Our target was a DUF1257 domain-containing protein from the Terrabacteria group. Its binding site combined a helical face with the edge of a neighbouring β-strand.

The target sequence: MSHFTRVRTTLTDTATLAAALRELGFAEVEVHDTAQALHGHRGDVRPETAEVIVRRQHLGIASNDLGFARREDGSYEAIVSEFDRRKYGEAWMKKLLSTYGYLTAVAFAEQHGFAIATDEVETEGTRRLTLRRTVV

The starting binder, a 113-residue nanobody: DVQLVESGGGLVQPGGSLRLSCAASESISIFAPRAWYRQGPGEQRELVAVIIGINYELYADSVKGRFTISRDNAKNMVYLLMSNLRPEDTAVYYCNRDEDGPWGQGTQVTVSS

Predicted starting complex, target first:
């Protein structure tokens, strides 16, 4: 009987994923070069593995670990406890994707010598950001 | 690697519109930034617009409200819809994922009465 559900994502950059998780409130995010085993709610070692892990002690009482495992195409899939599926469901995933997108935008702007000057929400939730050259 | 090819440029009067296209030879992750740059005569290449993820569009201040970036993932296309064009928008327009990659030939946009 599986205690995890797998959710495919389009997320690819490990550092940005970890930063997005931290922005959502996970103070401790493990990042591994080689996938490490997830732990179940009893502290048991599970066969599921992931490169990005939020350990159960940071998720609340009776949780399994939360994992993100890299697929062969370079994207991550989320490995979510069935205990936590409502908490880490569709709404939470949209928030993760939006946070990841924002951090990607900030990183791109900074890499190219810009600061974000304005941030406006458009129809259907599109975020339009105005870039301003940083004078250094 | 993935090749990006620009098209859609041309000669247009001030106040006119053009839509530029950026064709990719294969699919690119929606979280990989897709950007339009331009280089006017004697100028350095400058960032114009970027599309990132499901809902972020980034614009240089000089084109905000006049240009719109968009994409069609099924066709591996990114577009730049340019409206209310001005002579200072005259440039060769390039699409790229970052400034370090190889640049295409670009597409010339000339705004002249």
């Amino acid at each position: 009987m599986s205690h995890f559900t797998r959710v495919r994502t389009t997320l690819t950059d490990t550092a940005t994923l970890a930063a997005a998780l931290r922005e959502l409130g996970f103070a401790e995010v493990e990042v591994h070069d080689t996938a490490q085993a997830l732990h179940g709610h009893r502290g048991d070692v599970r066969p599921e593995t992931a490169e990005v892990i939020v350990r159960r002690q940071h998720l609340g009482i009776a949780s399994n670990d939360l994992g993100f495992a890299r697929r062969e195409d370079g994207s991550y899939e989320a490995i979510v406890s069935e205990f936590d599926r409502r908490k880490y469901g569709e709404a939470w995933m949209k928030k993760l994707l939006s946070t990841y997108g924002y951090l990607t935008a900030v990183a791109f702007a900074e890499q190219h010598g810009f600061a974000i000057a304005t941030d406006e929400v458009e129809t259907e939730g599109t975020r339009r950001l105005t870039l301003r050259r940083t004078v250094v | 690697d993935v090749q990006l090819v620009e098209s859609g440029g041309g000669l247009v009067q001030p106040g006119g519109s053009l839509r530029l296209s950026c064709a990719a030879s294969e699919s690119i992750s929606i979280f990989a930034p897709r950007a339009w740059y331009r280089q006017g005569p004697g100028e350095q290449r400058e960032l114009v617009a970027v599309i990132i993820g499901i809902n972020y569009e980034l614009y240089a201040d000089s084109v905000k409200g006049r240009f719109t970036i968009s994409r069609d993932n099924a066709k591996n296309m990114v577009y730049l819809l340019m409206s209310n064009l001005r002579p200072e928008d005259t440039a060769v327009y390039y699409c790229n994922r970052d400034e370090d990659g190889p640049w295409g030939q670009g597409t010339q946009v000339t705004v002249s009465s």

Every structure and effect on binding here was computed, so take them as plausible guesses rather than measurements. Numbering runs sequentially along each chain, without an antibody scheme. Each mutant was built on the baseline, the best design up to that point.

## Mutant 1

We began with A35L/V50S/I52L. The binder's Ala35 grazed target Phe108, Val50 rested against that ring, and Ile52 touched target Thr104, Ala105 and Phe108. Binding was evaluated for the trio, which hurt it badly in the prediction. No reliable placement emerged. Reshaping so much around Phe108 may have spoiled the fit, but I couldn't blame any single replacement.

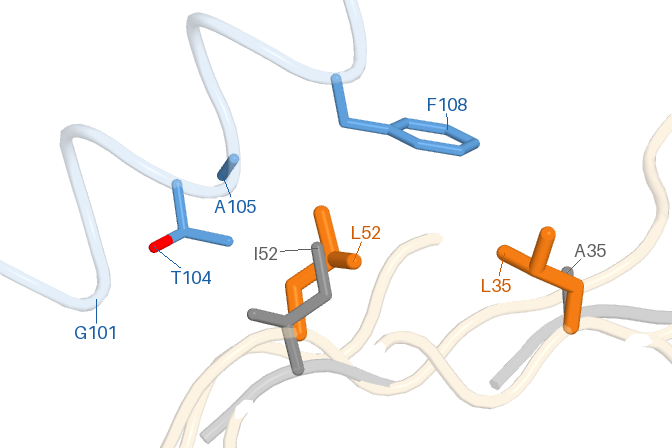
I52L and A35L, with old side chains gray and new ones orange, beside target Thr104, Ala105 and Phe108 in blue. Here and below, any dashes link polar atoms that lie close in one sampled model; the text counts only contacts that most of the models share.

## Mutant 2

D98P replaced a CDR3 aspartate that had no lasting contact with the target. Here was my read on the prediction: probably no real difference, so the baseline stayed. The proline reached target Phe108, but that contact alone apparently added little.

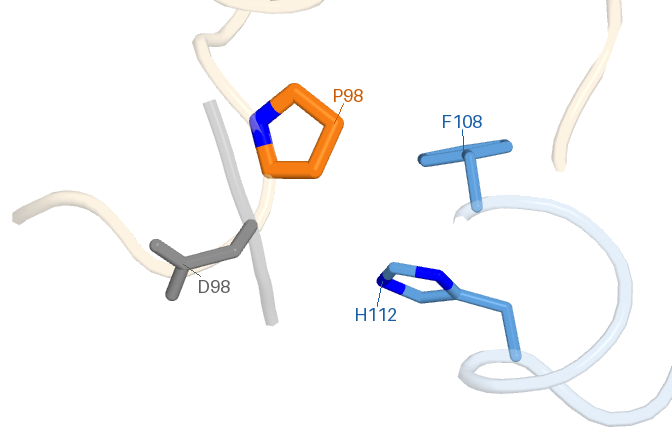
D98P beside target Phe108 and His112.

## Mutant 3

Next came F31L/L58I/R97A. In CDR1, Phe31 lay among target Thr10, Leu11, Leu97, Tyr100 and Gly101. The binder's Leu58 touched target Ala105, Leu129 and Leu131, while its Arg97 had no regular partner there. These replacements, when placed in the baseline, shifted predicted binding unfavorably. The complex was too uncertain to inspect, though losing a ring and moving a branch point could both have loosened hydrophobic packing.

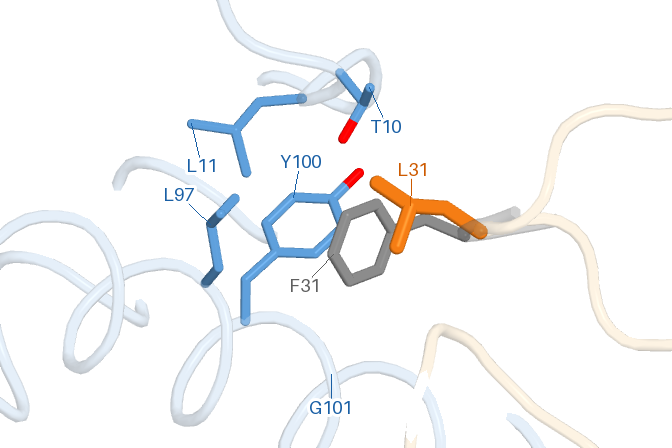
F31L among target Thr10, Leu11, Leu97, Tyr100 and Gly101.

## Mutant 4

E57D/Y59N altered the stretch of CDR2 whose backbone paired with target Arg127, Leu129 and Leu131. Glu57 also formed a salt bridge with target Arg128, against which the binder's Tyr59 leaned. The computed verdict against the target: unfavorable. With no trustworthy structure, I could only suspect that shorter side chains supported the strand pairing less well.

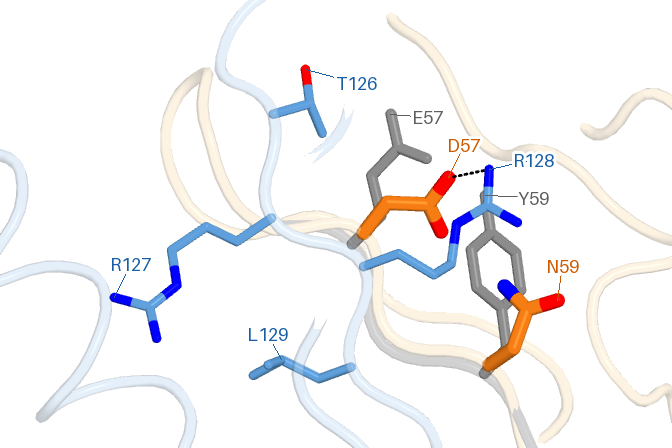
E57D and Y59N along target Thr126 to Leu129.

## Mutant 5

F31L/A35L/Y56R repeated the CDR1 replacements near target Tyr100 and Phe108 and added one in CDR2. There, Tyr56 hydrogen-bonded to the backbone of target Ser98 and nestled among Gly101, Tyr102, Arg127 and Leu129. This variant was modelled as a severely compromised binder, with no dependable position on the target. Putting a positive charge near target Arg127, in place of a ring, plausibly contributed.

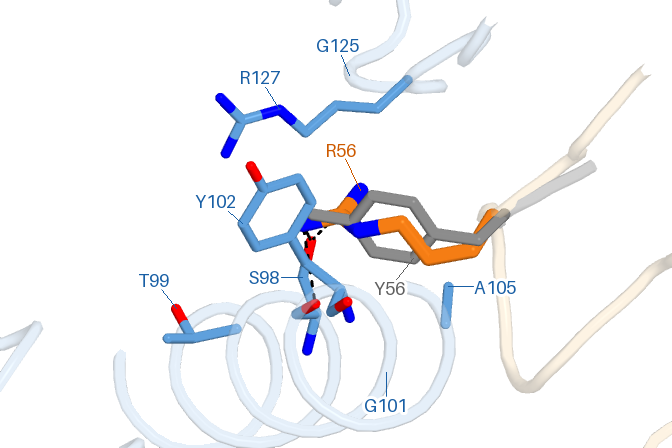
Y56R near target Ser98, Gly101, Tyr102 and Arg127.

## Mutant 6

L58K changed only the leucine lying between the target's helical Ala105 and its strand residues Leu129 and Leu131. Binding was computed for this replacement, which hurt it greatly. Lysine's contacts could not be established, but the likely problem was the cost of burying a charge in a greasy patch.

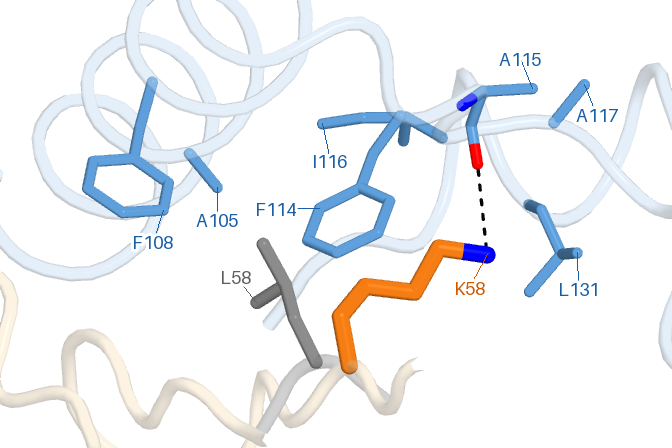
L58K near target Ala105, Phe108, Phe114 and Leu131.

## Mutant 7

P33A/E57V removed a CDR1 proline touching target Phe108 and the glutamate bridging to target Arg128. My read on the prediction: probably a loss in affinity. The binding geometry was left unresolved. Alanine may have covered the ring less well, or valine may have suited its polar surroundings poorly.

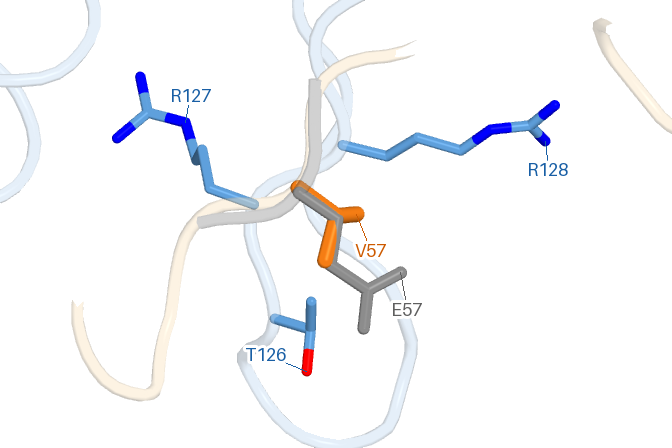
E57V beside target Thr126, Arg127 and Arg128.

## Mutant 8

I52L/N55G/Y56W lay entirely in CDR2. Ile52 touched the target helix, Asn55 hydrogen-bonded to the backbone at target Gly125 and Arg127, and the binder's Tyr56 sat between helix and strand. Placed in the baseline, these replacements shifted predicted binding favorably, and all were carried forward.

Trp56 lacked tyrosine's hydrogen bond but lay against target Ser98, Gly101, Tyr102, Arg127 and Leu129. The binder's Leu52 kept only target Ala105, and its Gly55 just brushed target Thr126. Its Phe31 traded target Leu11, Leu97 and Tyr100 for Thr12, Asp73 and Ser75. The larger indole may have filled the groove better, though its contribution was not isolated.

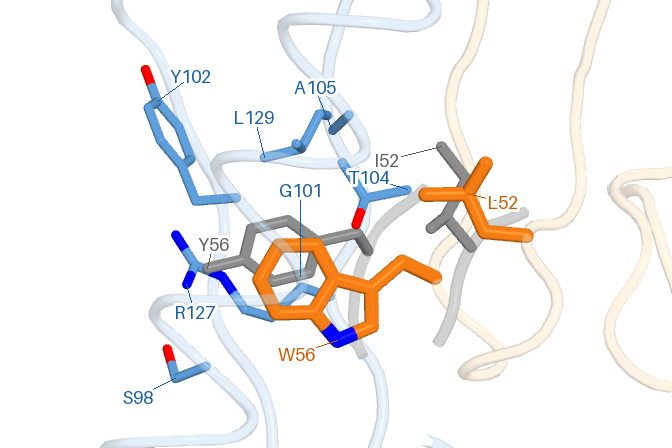
Y56W and I52L with target Ser98, Tyr102, Ala105, Arg127 and Leu129.

## Mutant 9

L52I/G53S/W56F changed the leucine on target Ala105, a glycine without a stable contact, and the tryptophan in the groove. The computed verdict against the target: strongly unfavorable.

Ile52 touched target Thr104 instead, the new serine found no partner, and the phenylalanine fell short of target Ser98. The binder's Asp61 also lost its salt bridge to target Arg132. An underfilled groove was one possible cause.

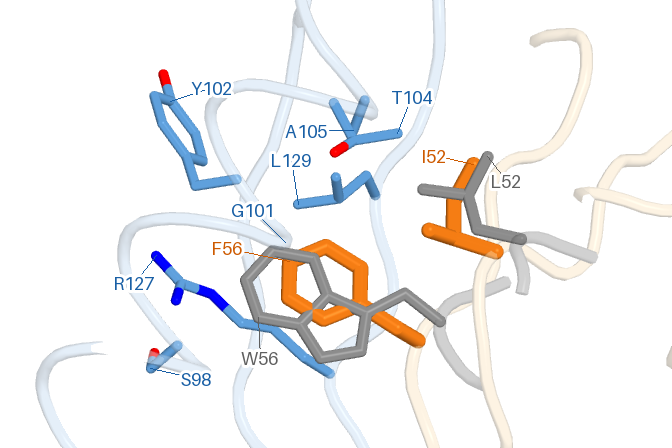
W56F and L52I with target Ser98, Tyr102, Thr104 and Ala105.

## Mutant 10

G53L/D98P replaced two binder residues, neither of which consistently touched the target. This variant behaved in the prediction as an improved binder and became the baseline.

Leu53 reached target Tyr100 and Thr104. The binder's Pro98, Leu52 and Leu58 all met target Phe108, while its Pro33 left that ring and its Tyr37 lost a hydrogen bond to target His112. Since D98P alone had been neutral on the earlier baseline, I suspected that the new leucine's coverage of the helix mattered most.

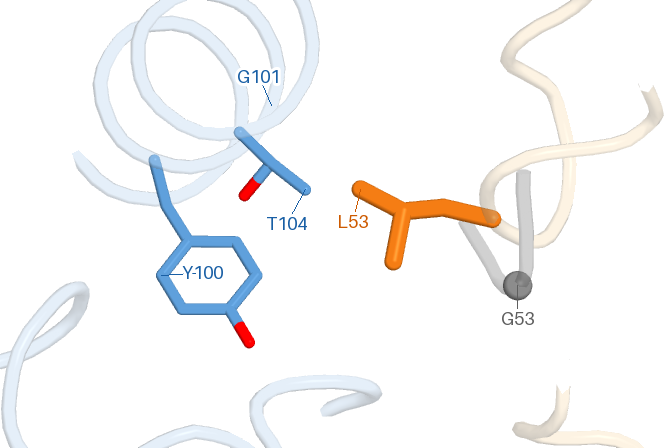
G53L beside target Tyr100, Gly101 and Thr104.

## Mutant 11

E57D/E99L shortened the glutamate bridging to target Arg128 and removed a CDR3 glutamate hydrogen-bonded to target Gln111. Binding was modelled for the pair, which neither helped nor hurt, and the baseline stood.

Asp57 lost the salt bridge but preserved the backbone pairing, and the new leucine touched target His112. So the bridge looked dispensable, unless the leucine compensated. That cast some suspicion on Y59N in mutant 4.

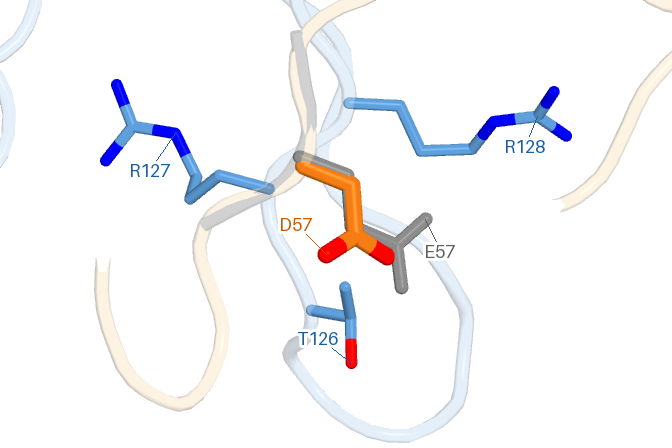
E57D beside target Thr126, Arg127 and Arg128.

## Mutant 12

G55F put a ring where glycine had only a backbone hydrogen bond to target Arg127. Here was my read: probably a loss in predicted affinity. That bond survived, and although the binder's Phe31 left target Asp73, other contacts appeared. The contacts didn't explain the result; perhaps this turn accommodated a bulky hydrophobic residue poorly.

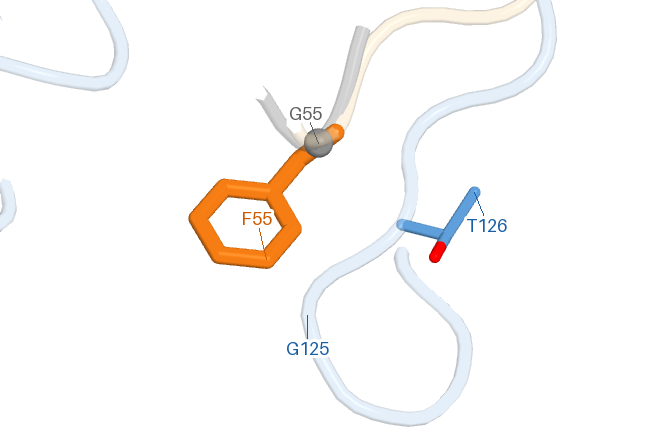
G55F near target Gly125 and Thr126.

## Mutant 13

L53I/W56Y/E99R changed the leucine on target Tyr100 and Thr104, the groove's tryptophan, and the glutamate bonded to target Gln111. Placed in the baseline, the set shifted expected binding sharply for the worse.

Ile53 only skimmed the target, Tyr56 hydrogen-bonded to target Ser98 and Arg127, and the new arginine rested against target Gln111. The binder's Asp61 again lost its salt bridge. The added hydrogen bonds apparently could not make up for such losses.

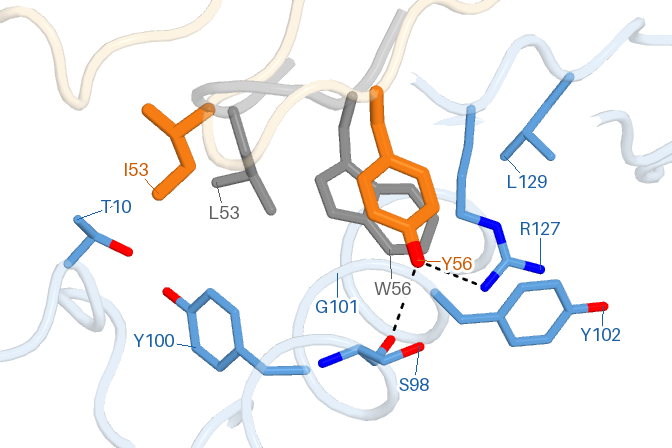
W56Y and L53I with target Thr10, Ser98, Tyr100 and Arg127.

## Mutant 14

I54P replaced a CDR2 isoleucine touching target Thr10. The computed verdict against the target: favorable, and the proline joined the baseline. It touched the same threonine, so the contacts offered no explanation. Proline restricts the backbone and may have steadied the loop in its bound shape.

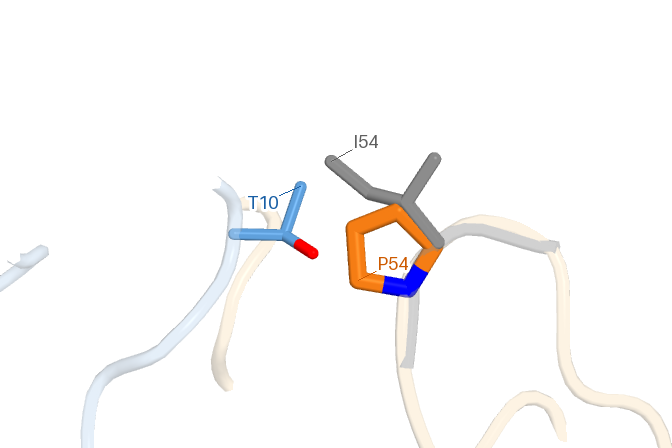
I54P beside target Thr10.

## Mutant 15

Y59F removed the hydroxyl from the tyrosine that leaned on target Arg128 and paired with the backbone of Leu129 and Leu131. This variant was predicted to behave like the baseline and was not kept. Phenylalanine preserved those contacts, suggesting that the hydroxyl contributed little.

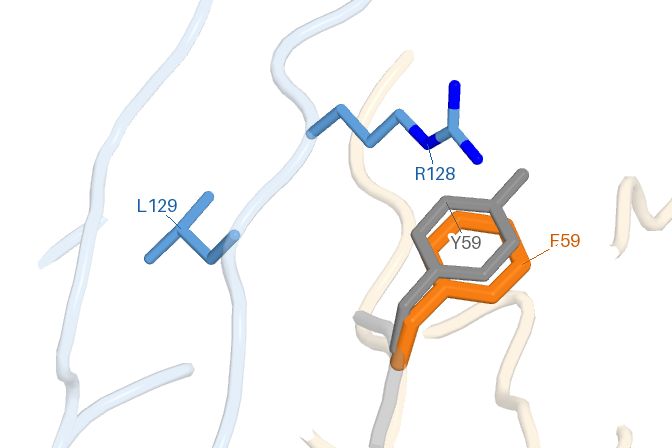
Y59F beside target Arg128 and Leu129.

## What the predictions favored

The best design carried I52L/G53L/I54P/N55G/Y56W/D98P. It was predicted to bind far better than the start, with a confidently modelled interface.

Its sequence: DVQLVESGGGLVQPGGSLRLSCAASESISIFAPRAWYRQGPGEQRELVAVILLPGWELYADSVKGRFTISRDNAKNMVYLLMSNLRPEDTAVYYCNRPEDGPWGQGTQVTVSS

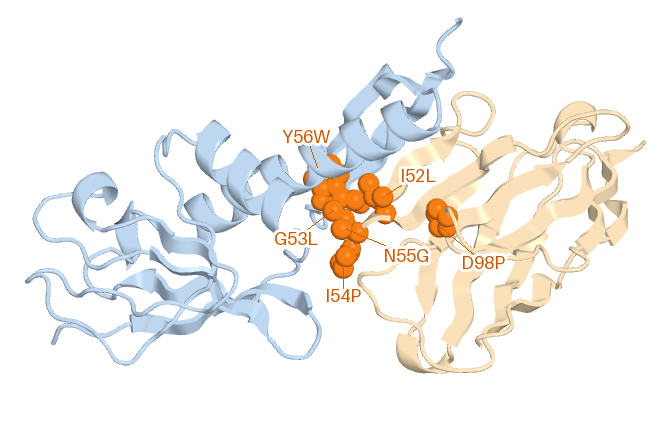
The final complex, with the target pale blue, the binder pale orange and side chains that differ from the start as orange spheres.

So what did this target want? The predictions favored a CDR2 whose backbone at positions 55, 57 and 59 paired with the target's strand edge. Alongside it, the binder's Asp61 and Lys64 formed salt bridges to target Arg132 and Glu120, though neither was varied.

They also favored hydrophobic coverage of the helix. On the binder, that meant leucines at 52, 53 and 58, tryptophan in the groove at 56, and Leu47, Val50 and Pro98 around target Phe108. The preferred CDR2 turn held Pro54 and Gly55, while CDR1's Phe31 lay by target Thr10. Binder position 59 accepted tyrosine or phenylalanine, and aspartate at 57 was tolerated together with leucine at 99.

The clearest things to avoid were lysine at 58 and phenylalanine at 55, each tested alone. Giving up tryptophan at 56, or using serine or isoleucine at 53, also looked unfavorable, although those predictions came only from combined replacements.